Improving a nanobody against a MafI family immunity protein

The target is a bacterial MafI family immunity protein: MFKFIRRLFYYVQADKNLKEATALVAESLIQAGYPERVQDVYDNIEHNESGLALENLCENLYDFSCPVPQKAYDLLERSGLAMDVDKDYWERLKPLIVK

The starting nanobody, numbered sequentially along its chain, is: QVQLQESGGGLVQPGGSLRLSCAASGSTSGIKLMGWYRQPPGKQREWVATILRNYVPFYADSVKGRFAISRDNAKNTVYLQMNDLKPEDTAVYYCNALVGSRESWGQGTQVTVSS

Predicted starting complex, target first:
């Protein structure tokens, strides 16, 4: 009973964390010339593909060498753990973390 | 193909306000995001603001709290409300729209903030 309610809250929190992380890195993606990748995150969440949204966001940040604020990294980690995404997606961003 | 037409530029005193508009025409059903860039005199074009199809806005640090981007999806129009204008806001302002994977750009509208 409480496990079902906690799981539902966990998924809602994961989407919120992913949206917040995206907002923190959006300027970097737009400045790098990839504003569509910001739109893609929100589109994927809207279509219940939040795991894919996280994976694609991390891949884009890595491939484009975008600076990642520490807070954004922490939110990506929390969201990825909540959705059971492979940790390599966000952990490979560690060298891109900026203070 | 999408055509963008900016309007609302002009000469304004510091501390003043202007509202820019950009209307899209043509094959507008595929427009994803819209935004504003600016090119100050003698400088490179720089990003100002972007608004997603679902109305989520993003701003460059230099304009946060002073500028507000909005859009009317029914009219395929994006707006930029510019408040508390400063001489450093002087630039040609360009509207852009992402349609599929391609960007479309307007011709630009001049904003001059005279000190």
């Amino acid at each position: 009973m409480f496990k079902f309610i906690r799981r539902l809250f966990y998924y809602v929190q994961a989407d919120k964390n992913l949206k917040e992380a995206t907002a923190l890195v959006a300027e970097s993606l737009i400045q790098a010339g990839y504003p569509e990748r910001v739109q893609d995150v929100y589109d994927n969440i809207e279509h219940n593909e939040s795991g894919l949204a996280l994976e694609n966001l991390c891949e884009n940040l890595y491939d484009f060498s975008c600076p990642v604020p520490q807070k954004a990294y922490d939110l990506l980690e929390r969201s990825g753990l909540a959705m059971d995404v492979d940790k390599d997606y966000w952990e490979r961003l560690k060298p891109l973390i900026v203070k | 193909q999408v055509q963008l037409q900016e309007s609302g530029g002009g000469l304004v005193q510091p501390g003043g306000s202007l509202r820019l508009s950009c209307a899209a025409s043509g094959s507008t059903s595929g427009i994803k995001l819209m935004g504003w860039y600016r090119q100050p005199p003698g400088k490179q074009r720089e990003w100002v603001a972007t608004i997603l199809r679902n109305y989520v806005p993003f701003y460059a640090d230099s304009v946060k709290g002073r500028f507000a981007i909005s859009r009317d999806n029914a009219k395929n129009t994006v707006y930029l409300q510019m408040n508390d204008l400063k001489p450093e806001d002087t630039a040609v302002y360009y509207c852009n729209a992402l349609v599929g994977s391609r960007e479309s750009w307007g011709q630009g509208t001049q904003v001059t903030v005279s000190s």

Every structure here is predicted, and every verdict on binding is computed from those structures rather than measured.

The first candidate is F58A+L98N+E103Q, and predicted affinity falls sharply. In the starting nanobody, F58 in CDR2 lies against target A23, A26, I30 and V38, while in CDR3, L98 meets target E36 and E103 grazes target P35. The changes trim two hydrophobic side chains and remove a charge, but without a reliable pose the loss cannot be traced to any one. The starting design remains the current lead.

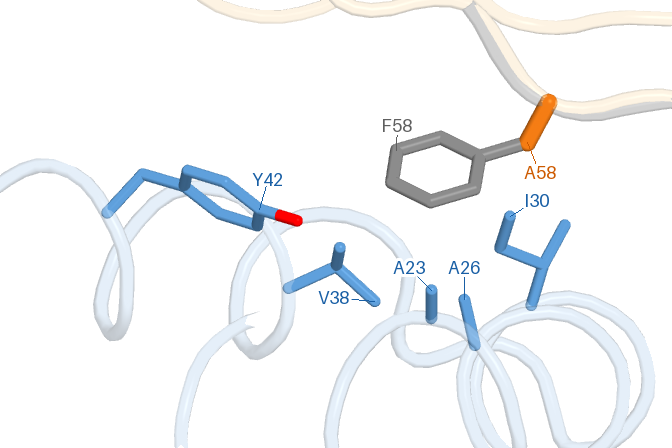
F58A overlaid on the earlier pose near target A23, A26, I30 and V38, with the old side chain gray, the new one orange and the target blue. Each close-up shows one of several predicted models, with close polar atoms joined by dashes; the text follows the consensus of the predictions, so the two can differ.

With L33I+T50I+Y59D, predicted affinity holds steady. I33 in CDR1 keeps the contact with target P35 and adds Q39, and the more hydrophobic I50 settles against target I30, which threonine only brushed. D59 loses tyrosine's faint contact with target E27. The extra packing brings no net benefit, so the current lead stays.

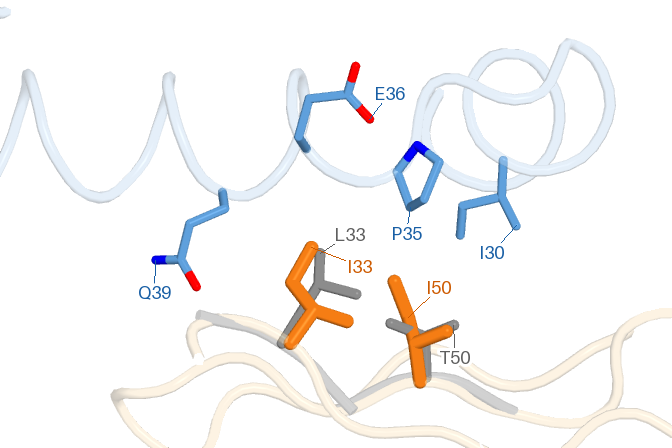
L33I and T50I beside target I30, P35 and Q39.

N54Y+V56S+F58I, all in CDR2, is predicted to destabilize the complex and is dropped. Previously, N54 skimmed target Q39 and Y42, V56 rested on Y42, and F58 covered the patch around target I30. A polar serine may be a poor partner for the Y42 ring, though the new pose is too uncertain to tell.

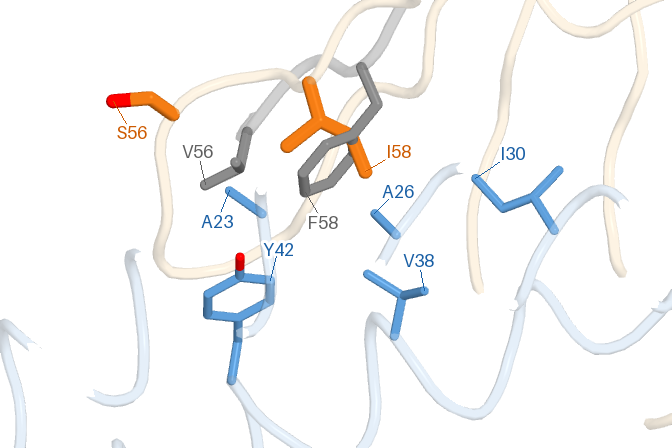
F58I and V56S near target A26, I30, V38 and Y42.

For L52H+R53N+F58S, predicted affinity falls steeply, and the current lead is unchanged. L52 lay against target V38, Q39 and Y42, and R53 formed a salt bridge with target D43. No dependable pose emerges, but making two hydrophobic positions polar while removing a charge pair plausibly costs too much.

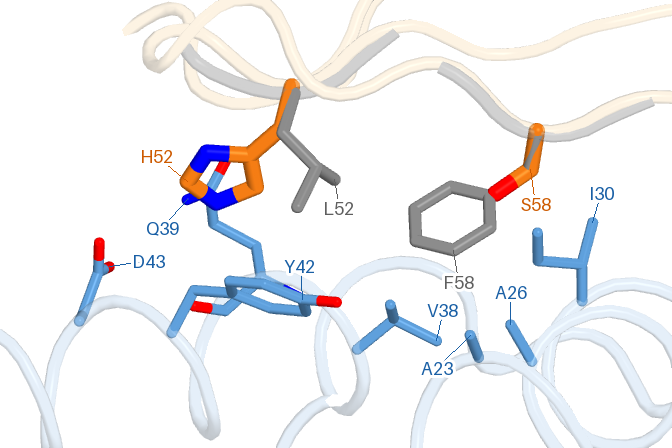
F58S and L52H overlaid on the earlier pose near target I30, V38, Q39 and Y42.

L33A+F58A+L98N is predicted to stabilize the complex and becomes the current lead. A33 still touches target P35, A58 sits against target E27 and I30, and N98 hydrogen-bonds to target E36, which leucine could not do with its side chain. The nanobody also shifts: K32 gains a salt bridge with target D40, D61 is no longer close to the like-charged target E27, and V56 loosens from target Y42. This candidate differs from the first only in having L33A instead of E103Q, so a small residue at 33 may be what permits the new fit.

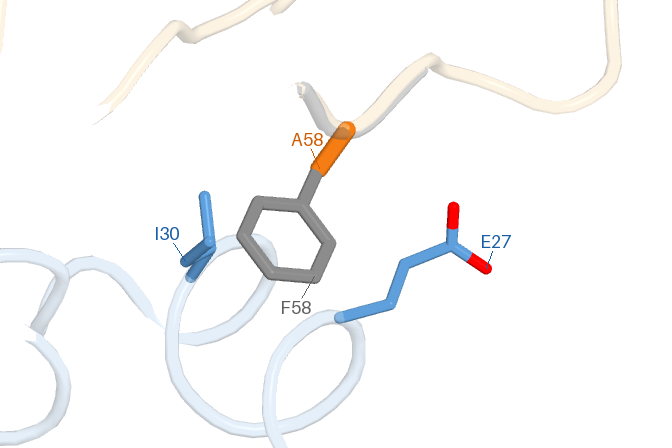
F58A beside target E27 and I30, with the old binder overlaid on the new pose.

Predicted affinity falls with A58L+Y59F+G100N, which is set aside. L58 trades target E27 for A26 while keeping I30, and F59 and N100 lose faint contacts with target E27 and E36. Elsewhere, K32, W47 and L52 each lose some packing, and D61 returns toward target E27. These small shifts may together account for the decline.

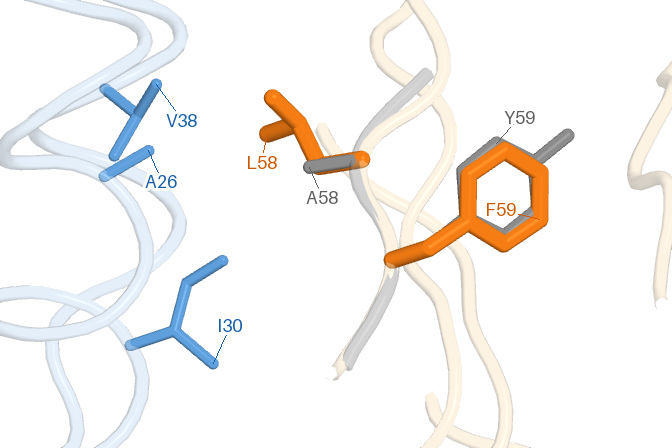
A58L and Y59F with target A26, I30 and V38, the old binder overlaid on the new pose.

K32E+N54G+Y59F is predicted to destabilize the complex severely and is discarded. K32 lay along target E36 and Q39 and paired with D40, while N54 made a backbone hydrogen bond to target Q39. There is no trustworthy new pose, but placing a glutamate beside two acidic target residues is a likely source of repulsion.

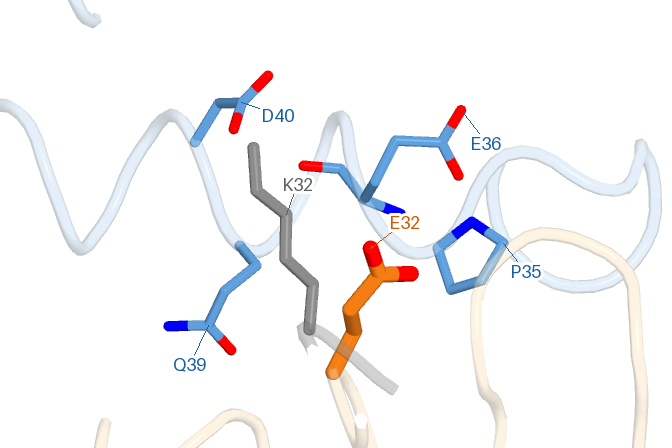
K32E near target E36, Q39 and D40.

With P57V+N98K+S101R, predicted affinity rises, giving a new current lead. K98 turns the hydrogen bond with target E36 into a salt bridge and reaches the backbone of target G33. Where S101 had no lasting contact, R101 pairs with target D40 and lies against target R37, despite their shared charge. Position 57 stays off the target. Added positive charge probably suits this acidic stretch, though neither basic residue is tested alone.

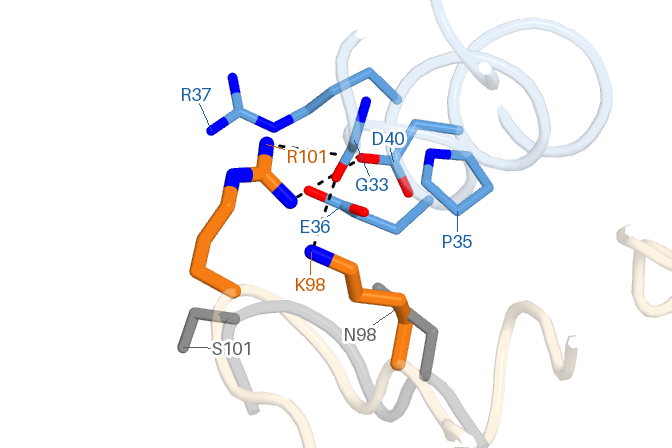
N98K and S101R among target G33, E36, R37 and D40.

N54F+A58L+R101K sends predicted affinity far down, so the current lead stands. N54 nestled against target Q39, A58 against I30, and R101 against R37 and D40. Lysine keeps the charge at 101, but the other two changes add bulk at existing contacts. Crowding is possible, although no convincing pose is available to show it.

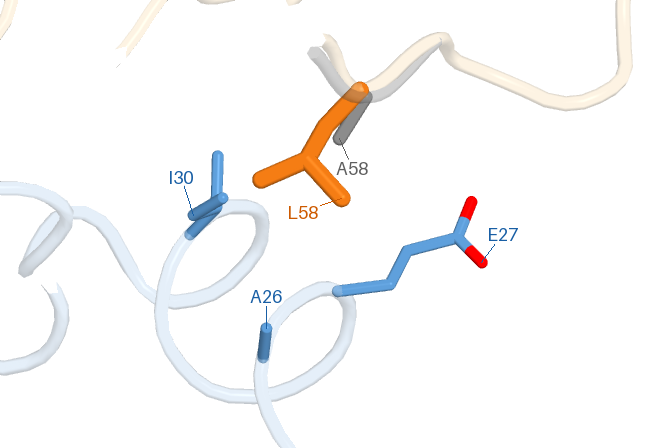
A58L overlaid on the earlier pose near target A26, E27 and I30.

Y55G+V56I+K98N leaves predicted affinity essentially level and is not kept. I56 packs more fully against target Y42, and position 55 has no steady contact either way. N98 gives up the salt bridge to target E36 and the bond to G33, but still hydrogen-bonds to E36. Either the lysine contributes little or the other changes make up for it.

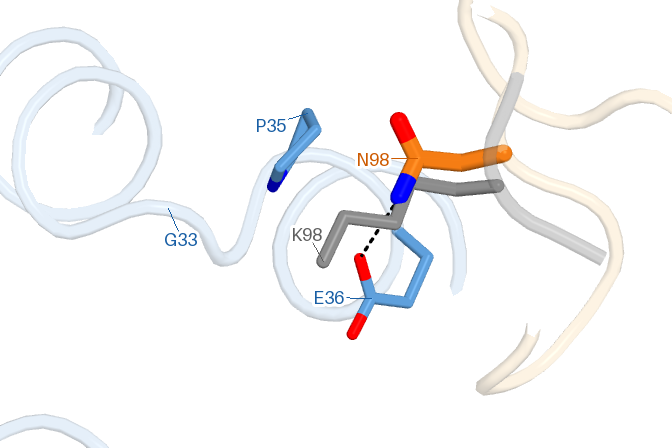
K98N beside target G33, P35 and E36.

Y55G+K98N+E103Q is predicted to stabilize the complex and takes over as the current lead. N98 now only rests on target P35, G55 remains out of contact, and Q103 grazes target G33. The contacts do not explain the gain. Relative to the previous candidate, this one keeps V56 and neutralizes E103, so shedding a negative charge against an acidic surface may help.

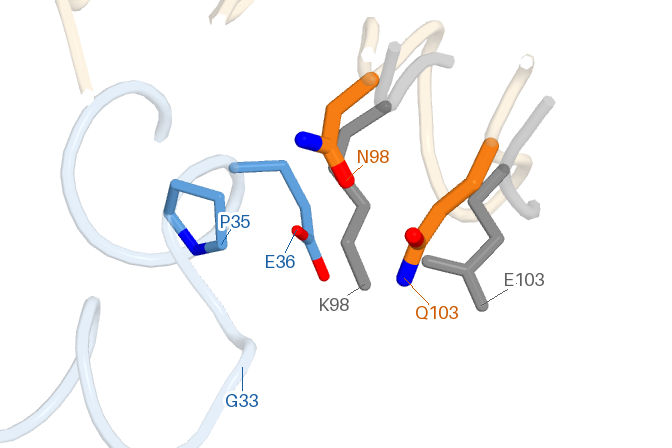
K98N and E103Q near target G33, P35 and E36.

Predicted affinity falls heavily for R53E+V56I+R101W, which is rejected. E53 keeps the backbone hydrogen bond to target Q39, but the salt bridge with target D43 becomes a meeting of like charges. I56 stays on target Y42, and W101 keeps arginine's packing on target E36 and R37 while hydrogen-bonding to D40. The charge reversal is the likeliest cause, even though K32 now pairs with target D43.

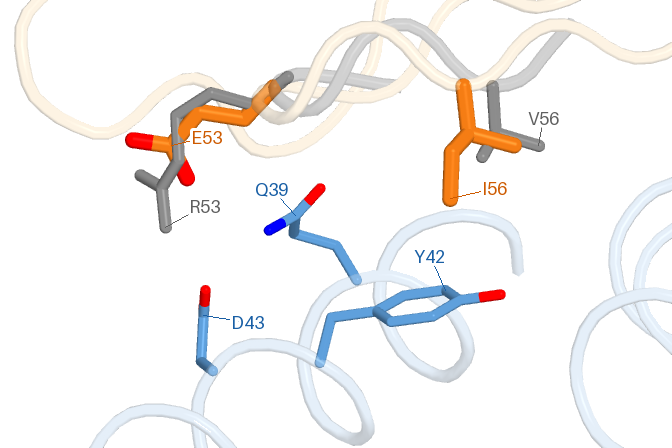
R53E and V56I beside target Q39, Y42 and D43.

A33L+N98L+R101S restores three starting residues and is predicted to destabilize the complex greatly. A33 and N98 both sat against target P35, and R101 lay across target E36 and R37. The pose becomes unreliable, but two leucines might crowd the proline in the shifted fit, and serine lacks arginine's reach. The current lead is retained.

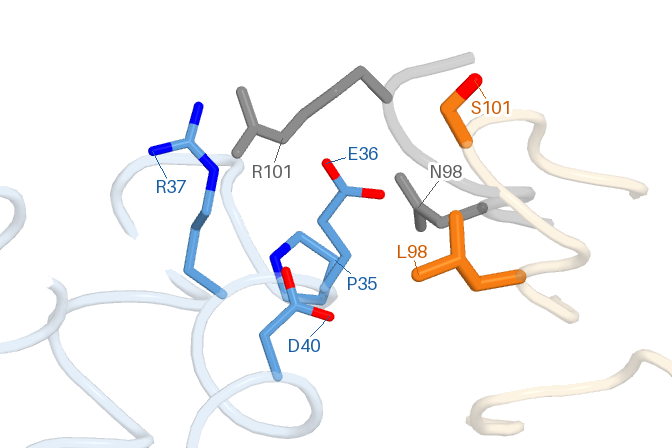
N98L and R101S near target P35, E36, R37 and D40.

With A33G+R53M+Y59W, predicted affinity again falls a long way, and nothing is carried forward. Glycine removes the methyl group at the contact with target P35, methionine cannot form a salt bridge with target D43, and tryptophan enlarges a residue that only skimmed target E27. Lacking a credible pose, these remain suspects, though every candidate that replaces R53 fares badly.

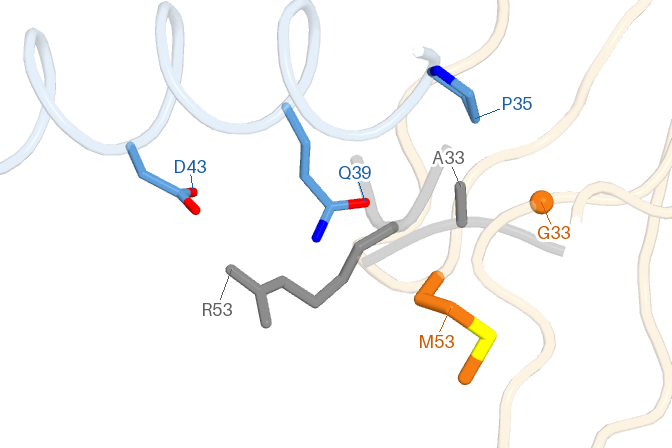
R53M and A33G near target P35, Q39 and D43.

T28V+V56I+A58Y makes no real difference to predicted affinity, so the current lead holds. Position 28 in CDR1 stays off the target, and I56 keeps the contact with target Y42. Y58 lies against target A26 and I30, where alanine touched E27, while L52 exchanges target P35 for Y42. Position 58 evidently has room for a ring, so size alone does not explain the losses in the leucine candidates.

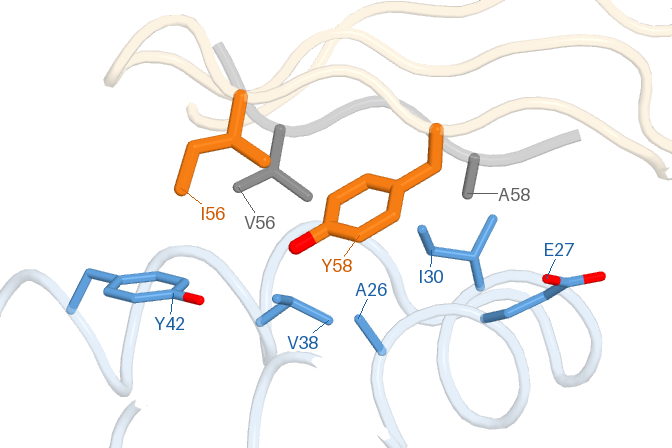
A58Y and V56I beside target A26, E27, I30 and Y42.

L52S+N54I+V56M is predicted to destabilize the complex substantially and is not adopted. L52 fitted against target P35 and V38, N54 against Q39, and V56 against Y42. The new pose is unresolved, but a small polar serine would probably leave the hydrophobic contact at 52 unfilled.

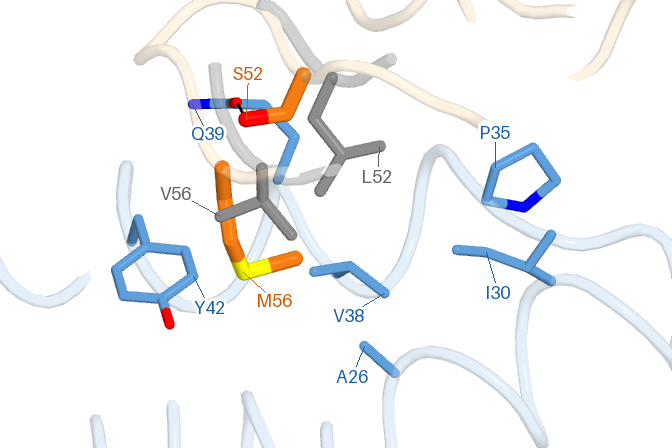
L52S and V56M near target P35, V38, Q39 and Y42.

The best design overall is the current lead, carrying L33A+Y55G+P57V+F58A+L98N+S101R+E103Q. Its predicted affinity is far above that of the start, and its modelled interface is moderately confident. Its sequence is: QVQLQESGGGLVQPGGSLRLSCAASGSTSGIKAMGWYRQPPGKQREWVATILRNGVVAYADSVKGRFAISRDNAKNTVYLQMNDLKPEDTAVYYCNANVGRRQSWGQGTQVTVSS

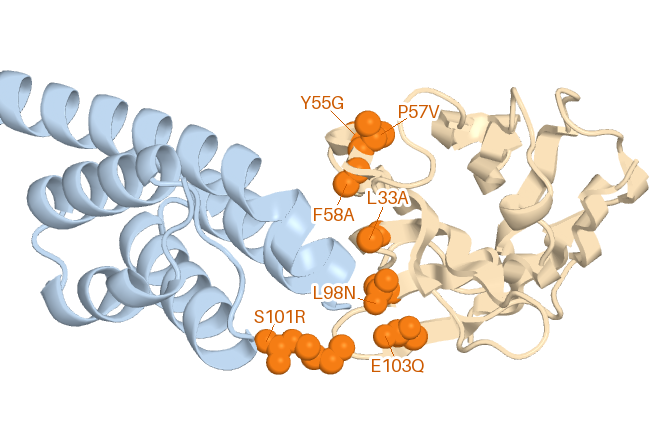
The final complex, with the target pale blue, the binder pale orange and the side chains that differ from the start as orange spheres.

Against this target, the predictions favor basic side chains facing acidic helical residues: binder K32 at target D40, R53 at D43, framework K64 at E27, and R101 beside E36. They also favor hydrophobic cover, with binder W47 and T50 on target I30, L52 on P35 and V38, and valine or isoleucine at 56 on Y42. Binder R53 and N54 secure target Q39 through backbone hydrogen bonds. Target P35 appears best served by alanine at binder position 33 and a polar residue, asparagine or lysine, at 98, while 58 accepts alanine or tyrosine.

The predictions disfavor acidic residues at binder positions 32 and 53 and polar replacements for L52. Every candidate that replaces N54, or puts leucine, isoleucine or serine at 58, also loses predicted affinity. Because the changes come in groups, these are patterns across candidates, and the contribution of any single residue remains an inference.